# Editing a nanobody against an Enterobacterales toxin

The target is a toxin from Enterobacterales, possibly a single domain of it.

Target sequence: MYKLSGKAVEDFRGIYDYTLGKFGEEQADRYTDSLGIFLDTLSQMPEIGQDYDAIPEVKKIAFRFHTVYYVIRVDDILIARILHQLMEPRRHW

Starting nanobody, numbered sequentially along the chain: QVQLQESGGGLVQPGGSLRLSCAASGTFDIKYYTGWYRQAPGKERELVASIIGKGKAIYAESVEGRFTISRDNVKNTLYLQMNSLKPEDTAMYYCRDHATKSWGQGTQVTVSS

A model of the two together, with the target as the first chain:
Amino acid sequence: MYKLSGKAVEDFRGIYDYTLGKFGEEQADRYTDSLGIFLDTLSQMPEIGQDYDAIPEVKKIAFRFHTVYYVIRVDDILIARILHQLMEPRRHW
Amino acid sequence: QVQLQESGGGLVQPGGSLRLSCAASGTFDIKYYTGWYRQAPGKERELVASIIGKGKAIYAESVEGRFTISRDNVKNTLYLQMNSLKPEDTAMYYCRDHATKSWGQGTQVTVSS
Repeated sequence: MYKLSGKAVEDFRGIYDYTLGKFGEEQADRYTDSLGIFLDTLSQMPEIGQDYDAIPEVKKIAFRFHTVYYVIRVDDILIARILHQLMEPRRHW
Repeated sequence: QVQLQESGGGLVQPGGSLRLSCAASGTFDIKYYTGWYRQAPGKERELVASIIGKGKAIYAESVEGRFTISRDNVKNTLYLQMNSLKPEDTAMYYCRDHATKSWGQGTQVTVSS
């Protein structure tokens, strides 16, 4: 099971809005559905991410054009941010 | 410009329920206005629930399992059903016009004994 931080909910919403505006509803639905499935899969094997050296206890992993930043907790993972791969993550935390 | 009117807030005891409404008017696509935010005193506004796409709901962890977002495309209305309310849910609740990034006046929810 994964949980979304408040900022990650906004990140997820922003990904839908951007994709909708650029590529239309079908592509936005497909990308965000795939993202949701990816996050569920990640929660089953959270160790596959890399340590994010800039912030202790944070892991990162790529999904297509975005990087997922997350924290492993006892019973779940917390998705902290979902940022486009070209963005500087420390300026957006 | 879109016009947003939040309603349904009030004072409720812990464990109680409220249903918020956000009526939207003017020329707009409610796919872009499908989020509920809240702001507690001294804190930043946070997105707590949103609908994307064909009705996929996403929630901040703080409200997941307790709040349910929905929309009525015929009435151009976004809803937030809030159950099992806690004192930390006390905040001004807003819906947002994502196109202009404007906020409504909000509706106050207060959870106290």

All structures and effects here are computed, and none has been confirmed by experiment.

## 1. K31H + G53E + I58V

If K31H + G53E + I58V were the only difference from the starting binder, would binding remain the same?

Prediction: No, it would fall sharply. In the starting binder, K31 in CDR1 forms a salt bridge with target E25, and I58 in CDR2 rests against target V9 and F12. The variant has no reliable pose. Histidine is mostly uncharged, and E53 may put an acid near target D29, so the charge match could suffer twice. The start remains the running best.

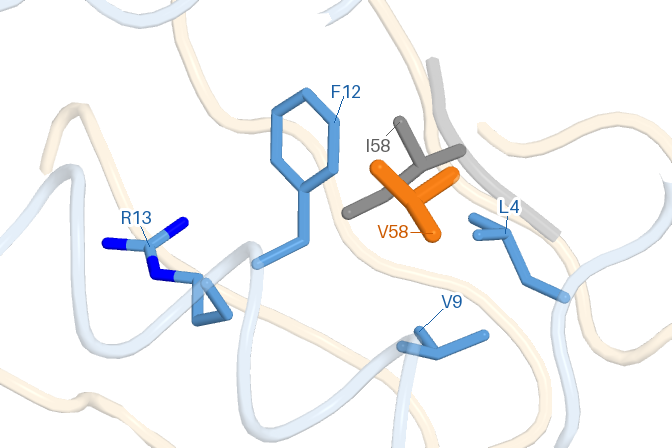
I58V laid onto the earlier pose near target V9 and F12, with the old side chain gray, the new one orange and target residues blue. The close-ups each come from a single predicted structure, whose polar contacts are dashed; only those that persist from model to model count as bonds in the text.

## 2. Y32I + I58V

How would you describe the impact of Y32I + I58V on binding?

Prediction: Strongly negative, most likely. Binder Y32 lies against target L20, while I58 covers target V9 and F12. Both replacements are smaller and might leave gaps, but the variant cannot be placed with confidence, so neither edit can be singled out. Both are dropped.

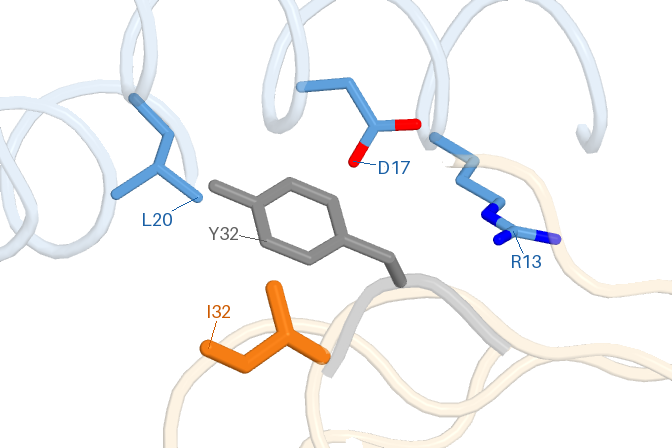
Y32I beside target R13, D17 and L20.

## 3. K31Y + Y32W + T34L

If the K31Y + Y32W + T34L variant were made, would it lose grip on the target?

Prediction: Yes, its grip would loosen greatly. Tyrosine cannot reproduce the salt bridge from binder K31 to target E25, and leucine lacks the hydroxyl that T34 offers target R13. Tryptophan adds bulk by target L20. No dependable pose emerges, perhaps because CDR1 loses polar anchors, and the start stands.

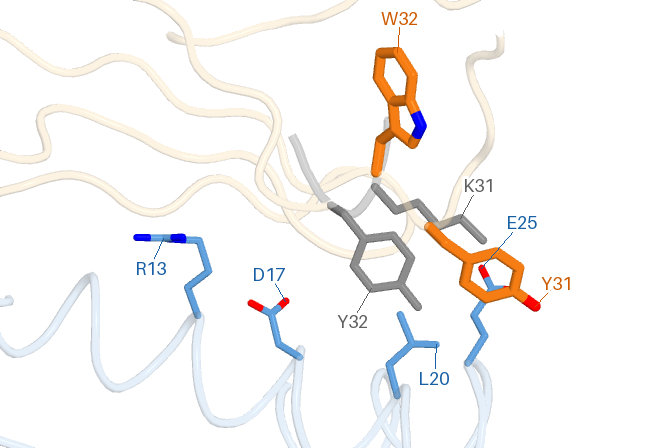
K31Y and Y32W near target R13, D17, L20 and E25.

## 4. T34F + K56V

What verdict would you give T34F + K56V for binding the target?

Prediction: Very unfavourable; binding goes far down. Binder T34 hydrogen-bonds to target R13, whereas K56 only grazes target F12 and D33. A large ring at 34 may crowd the site, and valine removes a positive charge near an acid. The variant's placement is too uncertain to tell, and it is discarded.

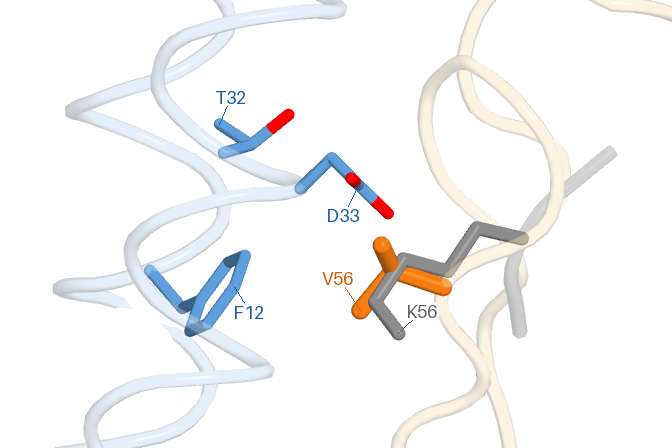
K56V near target F12, T32 and D33.

## 5. T34N + G53L + Y59L

Imagine a version that differs from the running best only by T34N + G53L + Y59L. How would its affinity compare?

Prediction: Much lower affinity. Asparagine is polar, but may not reach target R13 as binder T34 does. G53 and Y59 in CDR2 hardly meet the target, so replacing them might instead disturb the loop's shape. There is no trustworthy pose to check this against, and nothing carries forward.

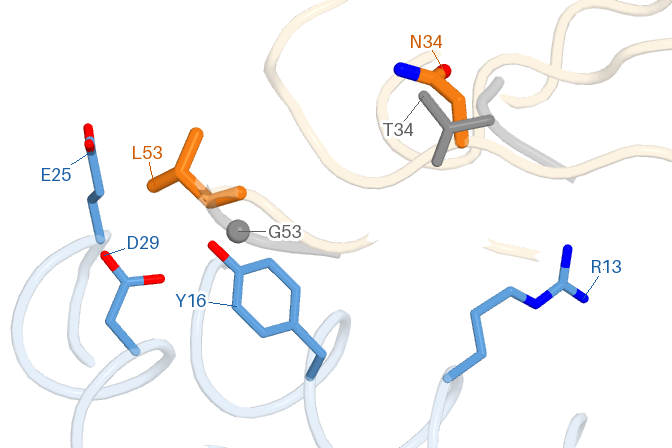
G53L and T34N near target R13, Y16, E25 and D29.

## 6. S50T + Y59P

Does the S50T + Y59P variant bind the target more tightly than the running best does?

Prediction: No, far less tightly. Binder S50 hydrogen-bonds to target R13, and Y59 skims target L4 and V9. Threonine keeps a hydroxyl but adds a branch, while proline restricts the backbone and removes its hydrogen-bond donor. Either could explain the unresolved pose. The running best is unchanged.

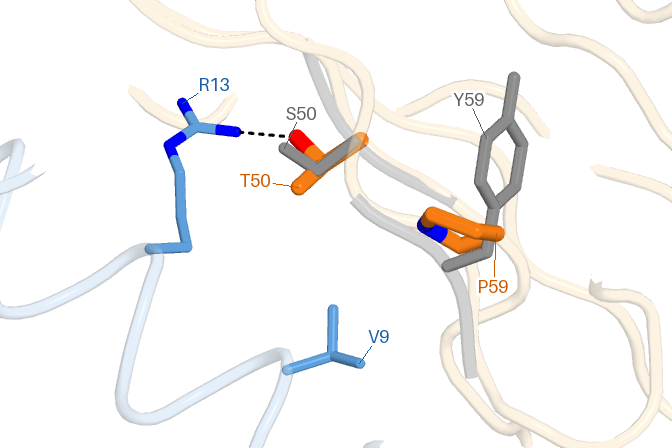
S50T and Y59P near target V9 and R13.

## 7. K31F + I52D + Y59S

If K31F + I52D + Y59S were the only difference from the running best, would binding remain the same?

Prediction: No, it would drop steeply. Binder I52 nestles among target F12, R13, Y16 and T32, where burying an aspartate is probably costly. K31F also removes the partner of target E25, and Y59S strips a ring from the rim. The variant finds no convincing pose and is set aside.

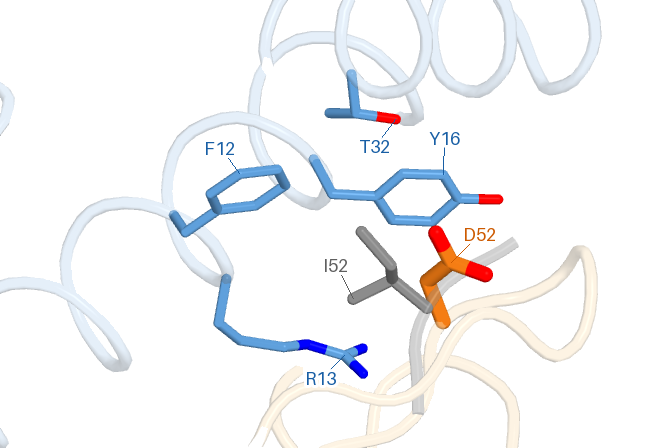
I52D laid onto the earlier pose among target F12, R13, Y16 and T32.

## 8. Y32R + I58L

How would you describe the impact of Y32R + I58L on binding?

Prediction: Positive, most likely. Binder R32 gives up the tyrosine's contact with target L20 and finds no steady partner, while L58 keeps target F12 but leaves V9. Elsewhere, binder K54 lets go of target D29, and K56 gains a salt bridge with target D33. The benefit may come from this resettling of CDR2. Both edits enter the running best.

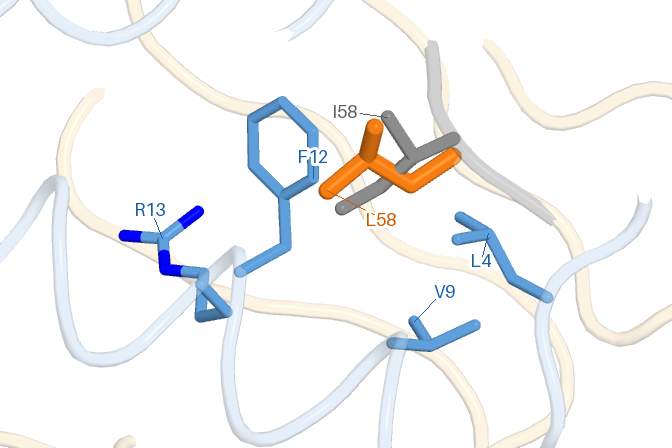
I58L near target L4, V9, F12 and R13.

## 9. I52Y + L58V + H98F

If the I52Y + L58V + H98F variant were made, would it lose grip on the target?

Prediction: No, its grip would tighten. Binder Y52 keeps target F12, R13 and Y16 but releases T32, and V58 still meets F12. In CDR3, H98 only brushes target E10 and D17, whereas F98 lies against R13. Binder Y33 gains contact with target Y16 and D17, including a hydrogen bond to D17, while binder E61 leaves target L78.

Aromatic rings pair well with arginine, which may explain the gain. Valine at 58, also present in variants 1 and 2, appears tolerable here. All three edits are kept.

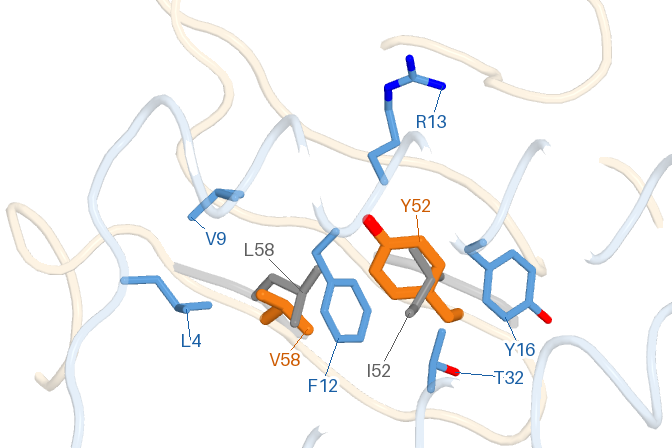
I52Y and L58V near target V9, F12, R13 and Y16.

## 10. F28G + K31L + T34A

What verdict would you give F28G + K31L + T34A for binding the target?

Prediction: Favourable; binding goes up. None of these CDR1 positions holds a steady target contact before or after, as binder K31 and T34 have already lost their starting roles. Binder Y33 stops leaning on target D17, and K56 on target F12. The contacts do not explain the gain. This variant becomes the running best.

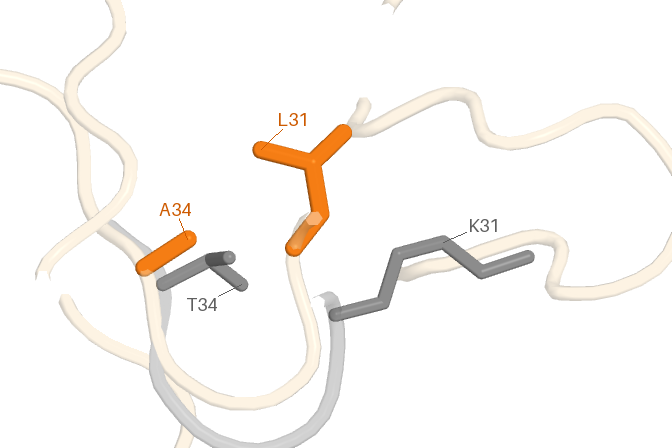
K31L and T34A, with no target residue close enough to draw.

## 11. S50D + K56R + R96G

Imagine a version that differs from the running best only by S50D + K56R + R96G. How would its affinity compare?

Prediction: Far lower affinity. Binder K56 now hydrogen-bonds to target T32 and pairs with D33, and arginine may fit there differently. S50D puts a charge near hydrophobic target V9. R96G removes a positive charge close to target R13, but any relief is not enough, and no credible pose remains. The edits are dropped.

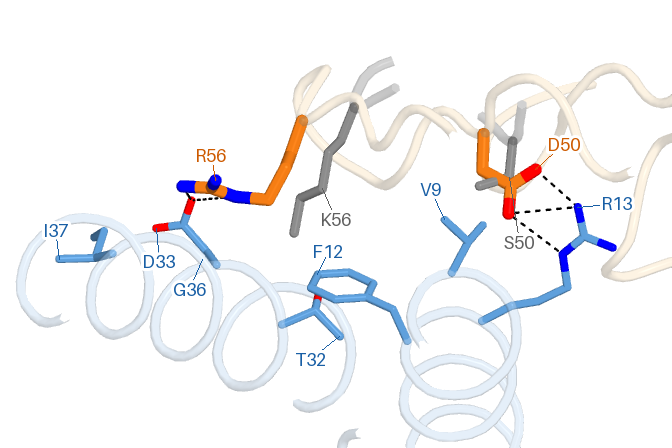
K56R and S50D near target V9, F12, R13, T32 and D33.

## 12. I30S + A34N + Y52R

Does the I30S + A34N + Y52R variant bind the target more tightly than the running best does?

Prediction: No, much less tightly. Binder I30 and A34 have no lasting target contact, but Y52 sits against target F12, R13 and Y16. Arginine there would bring like charges together, making it the likeliest suspect, although the variant's pose is undetermined. The running best holds.

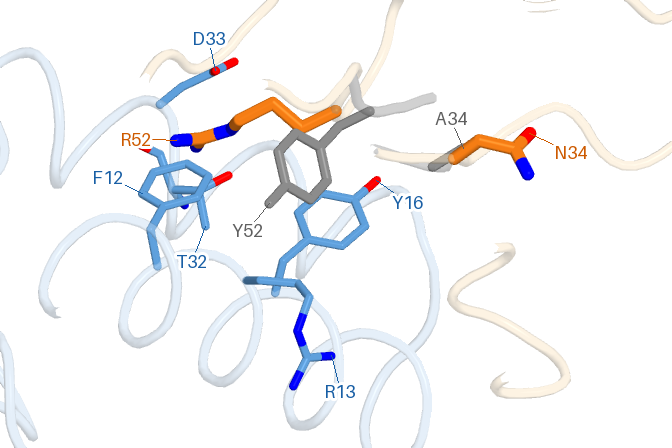
Y52R and A34N laid onto the earlier pose near target F12, R13 and Y16.

## 13. Y33F + K56R + Y59M

If Y33F + K56R + Y59M were the only difference from the running best, would binding remain the same?

Prediction: No, it would decrease. Binder F33 adds target R13 and D17 to the tyrosine's contacts with Y16 and L20. R56 keeps the D33 salt bridge and reaches F12, but loses the hydrogen bond to T32. M59, like Y59, stays marginal. Broader packing may not repay the lost polar interaction, and the variant is not kept.

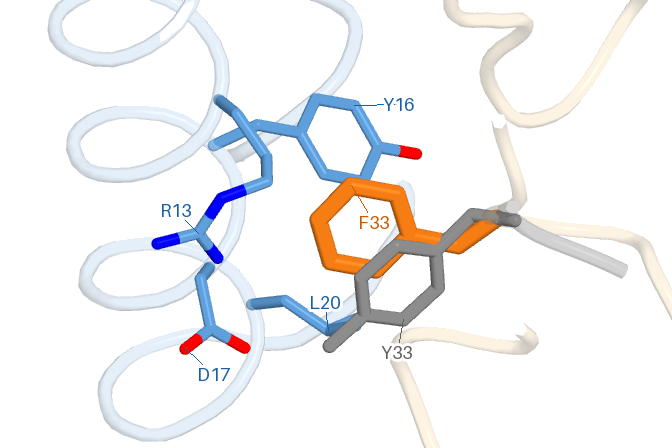
Y33F against target R13, Y16, D17 and L20.

## 14. K56R + F98T + K101T

How would you describe the impact of K56R + F98T + K101T on binding?

Prediction: Heavily negative, most likely. Threonine removes the ring that binder F98 sets against target R13, and arginine again replaces the lysine serving target T32 and D33. Binder K101 has no regular partner. The variant cannot be reliably positioned and is discarded. K56R recurs in weaker predictions, though never alone.

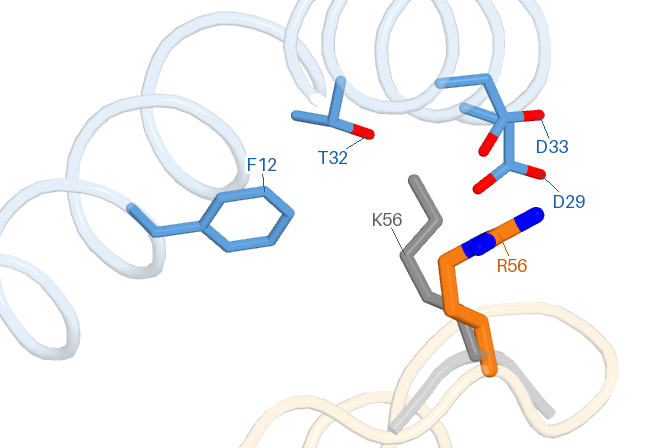
K56R laid onto the earlier pose near target F12, D29, T32 and D33.

## 15. Y52F + G53Y + K56Y

If the Y52F + G53Y + K56Y variant were made, would it lose grip on the target?

Prediction: Yes, its grip would loosen. Binder F52 keeps target F12 and Y16 but loses R13. Y56 keeps the hydrogen bond to T32 but cannot form the D33 salt bridge. These losses seem to outweigh the new packing of binder Y53 on target Y16, L20 and E25, and a hydrogen bond from binder Y33 to R13. The running best stays.

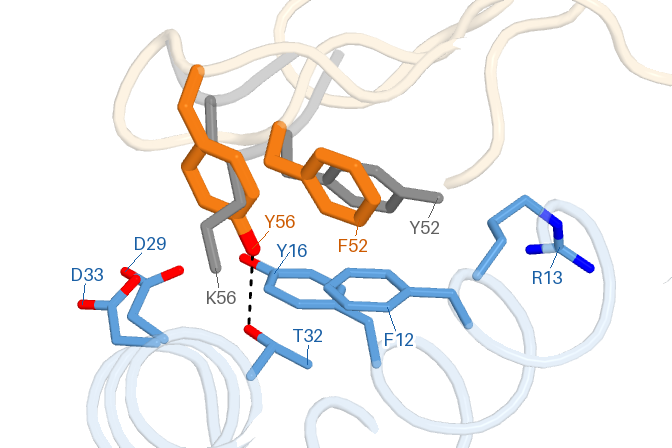
Y52F and K56Y near target F12, R13, Y16, T32 and D33.

## 16. G53Y + R96H

What verdict would you give G53Y + R96H for binding the target?

Prediction: Neutral; binding is about flat. Binder Y53 again covers target Y16, L20 and E25, which glycine scarcely reaches. H96 removes the like charge beside target R13, and binder Y33 gains hydrogen bonds to R13. However, binder R32 loses the salt bridge it has by now formed with E25. Gains and losses may cancel, and neither edit is kept.

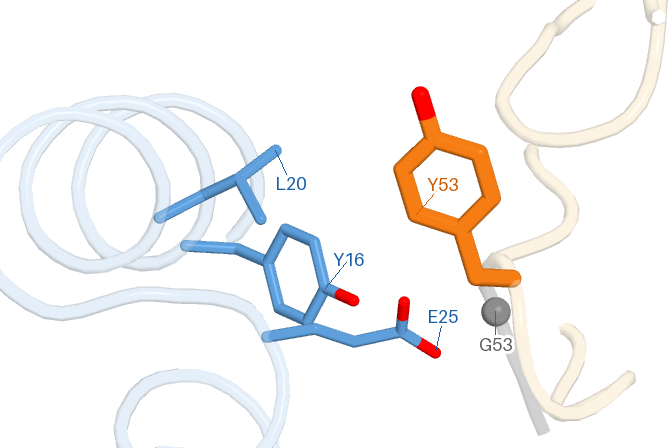
G53Y against target Y16, L20 and E25.

## 17. I30N + L31F

Imagine a version that differs from the running best only by I30N + L31F. How would its affinity compare?

Prediction: Comparable affinity, roughly unchanged. Neither CDR1 position engages the target steadily before or after, which probably explains the tolerance. Binder K56 regains contact with target F12 without evident benefit, so the running best is retained.

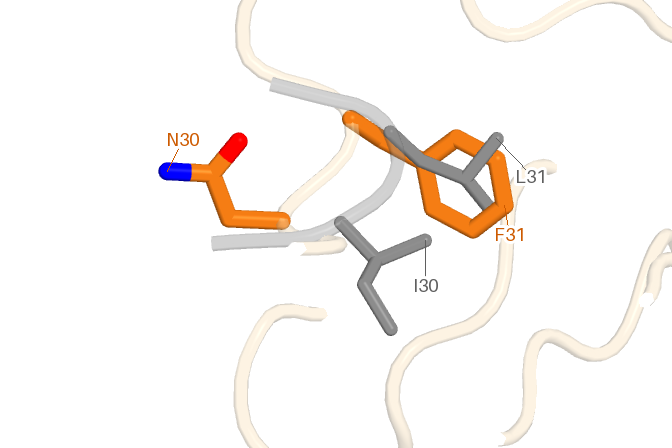
I30N and L31F, with no target residue near enough to show.

## What this target wants from a binder

The overall best is variant 10, predicted to bind far better than the start, with a confidently modelled interface. It carries F28G + K31L + Y32R + T34A + I52Y + I58V + H98F.

Final sequence: QVQLQESGGGLVQPGGSLRLSCAASGTGDILRYAGWYRQAPGKERELVASIYGKGKAVYAESVEGRFTISRDNVKNTLYLQMNSLKPEDTAMYYCRDFATKSWGQGTQVTVSS

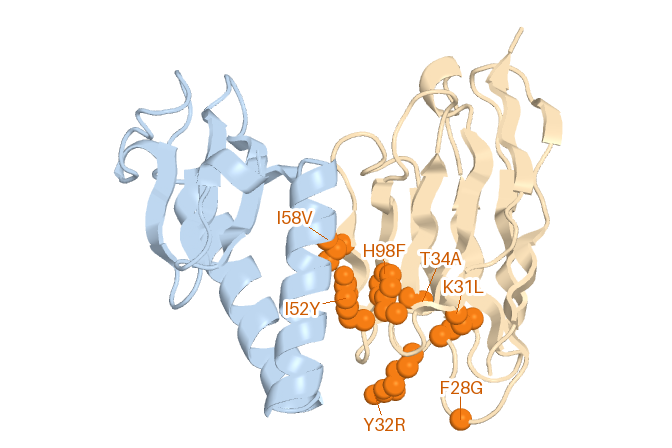
The final complex, with the target pale blue, the binder pale orange and side chains that differ from the start as orange spheres.

The predictions favor aromatic rings along the target helix bearing F12, R13, Y16 and L20. Binder Y52 covers F12, R13 and Y16, Y33 covers Y16 and L20, and F98 meets R13. Aliphatic binder L47 and V58 meet target V9 and F12, respectively.

Around this core, they favor complementary polar groups: binder K56 for target T32 and D33, binder R32 for target E25, and binder Y37 for target E10. The framework contributes acids, with E64 pairing with target K3, and E61 with target R73 while also bonding to the L4 backbone.

They disfavor variants that put a charge at binder position 52, replace K56, alter S50 or remove the ring at 98. Extra bulk at 53 brings no clear gain, while 30 and 31 appear tolerant in the final design. Because every variant combines edits, these preferences remain inferences.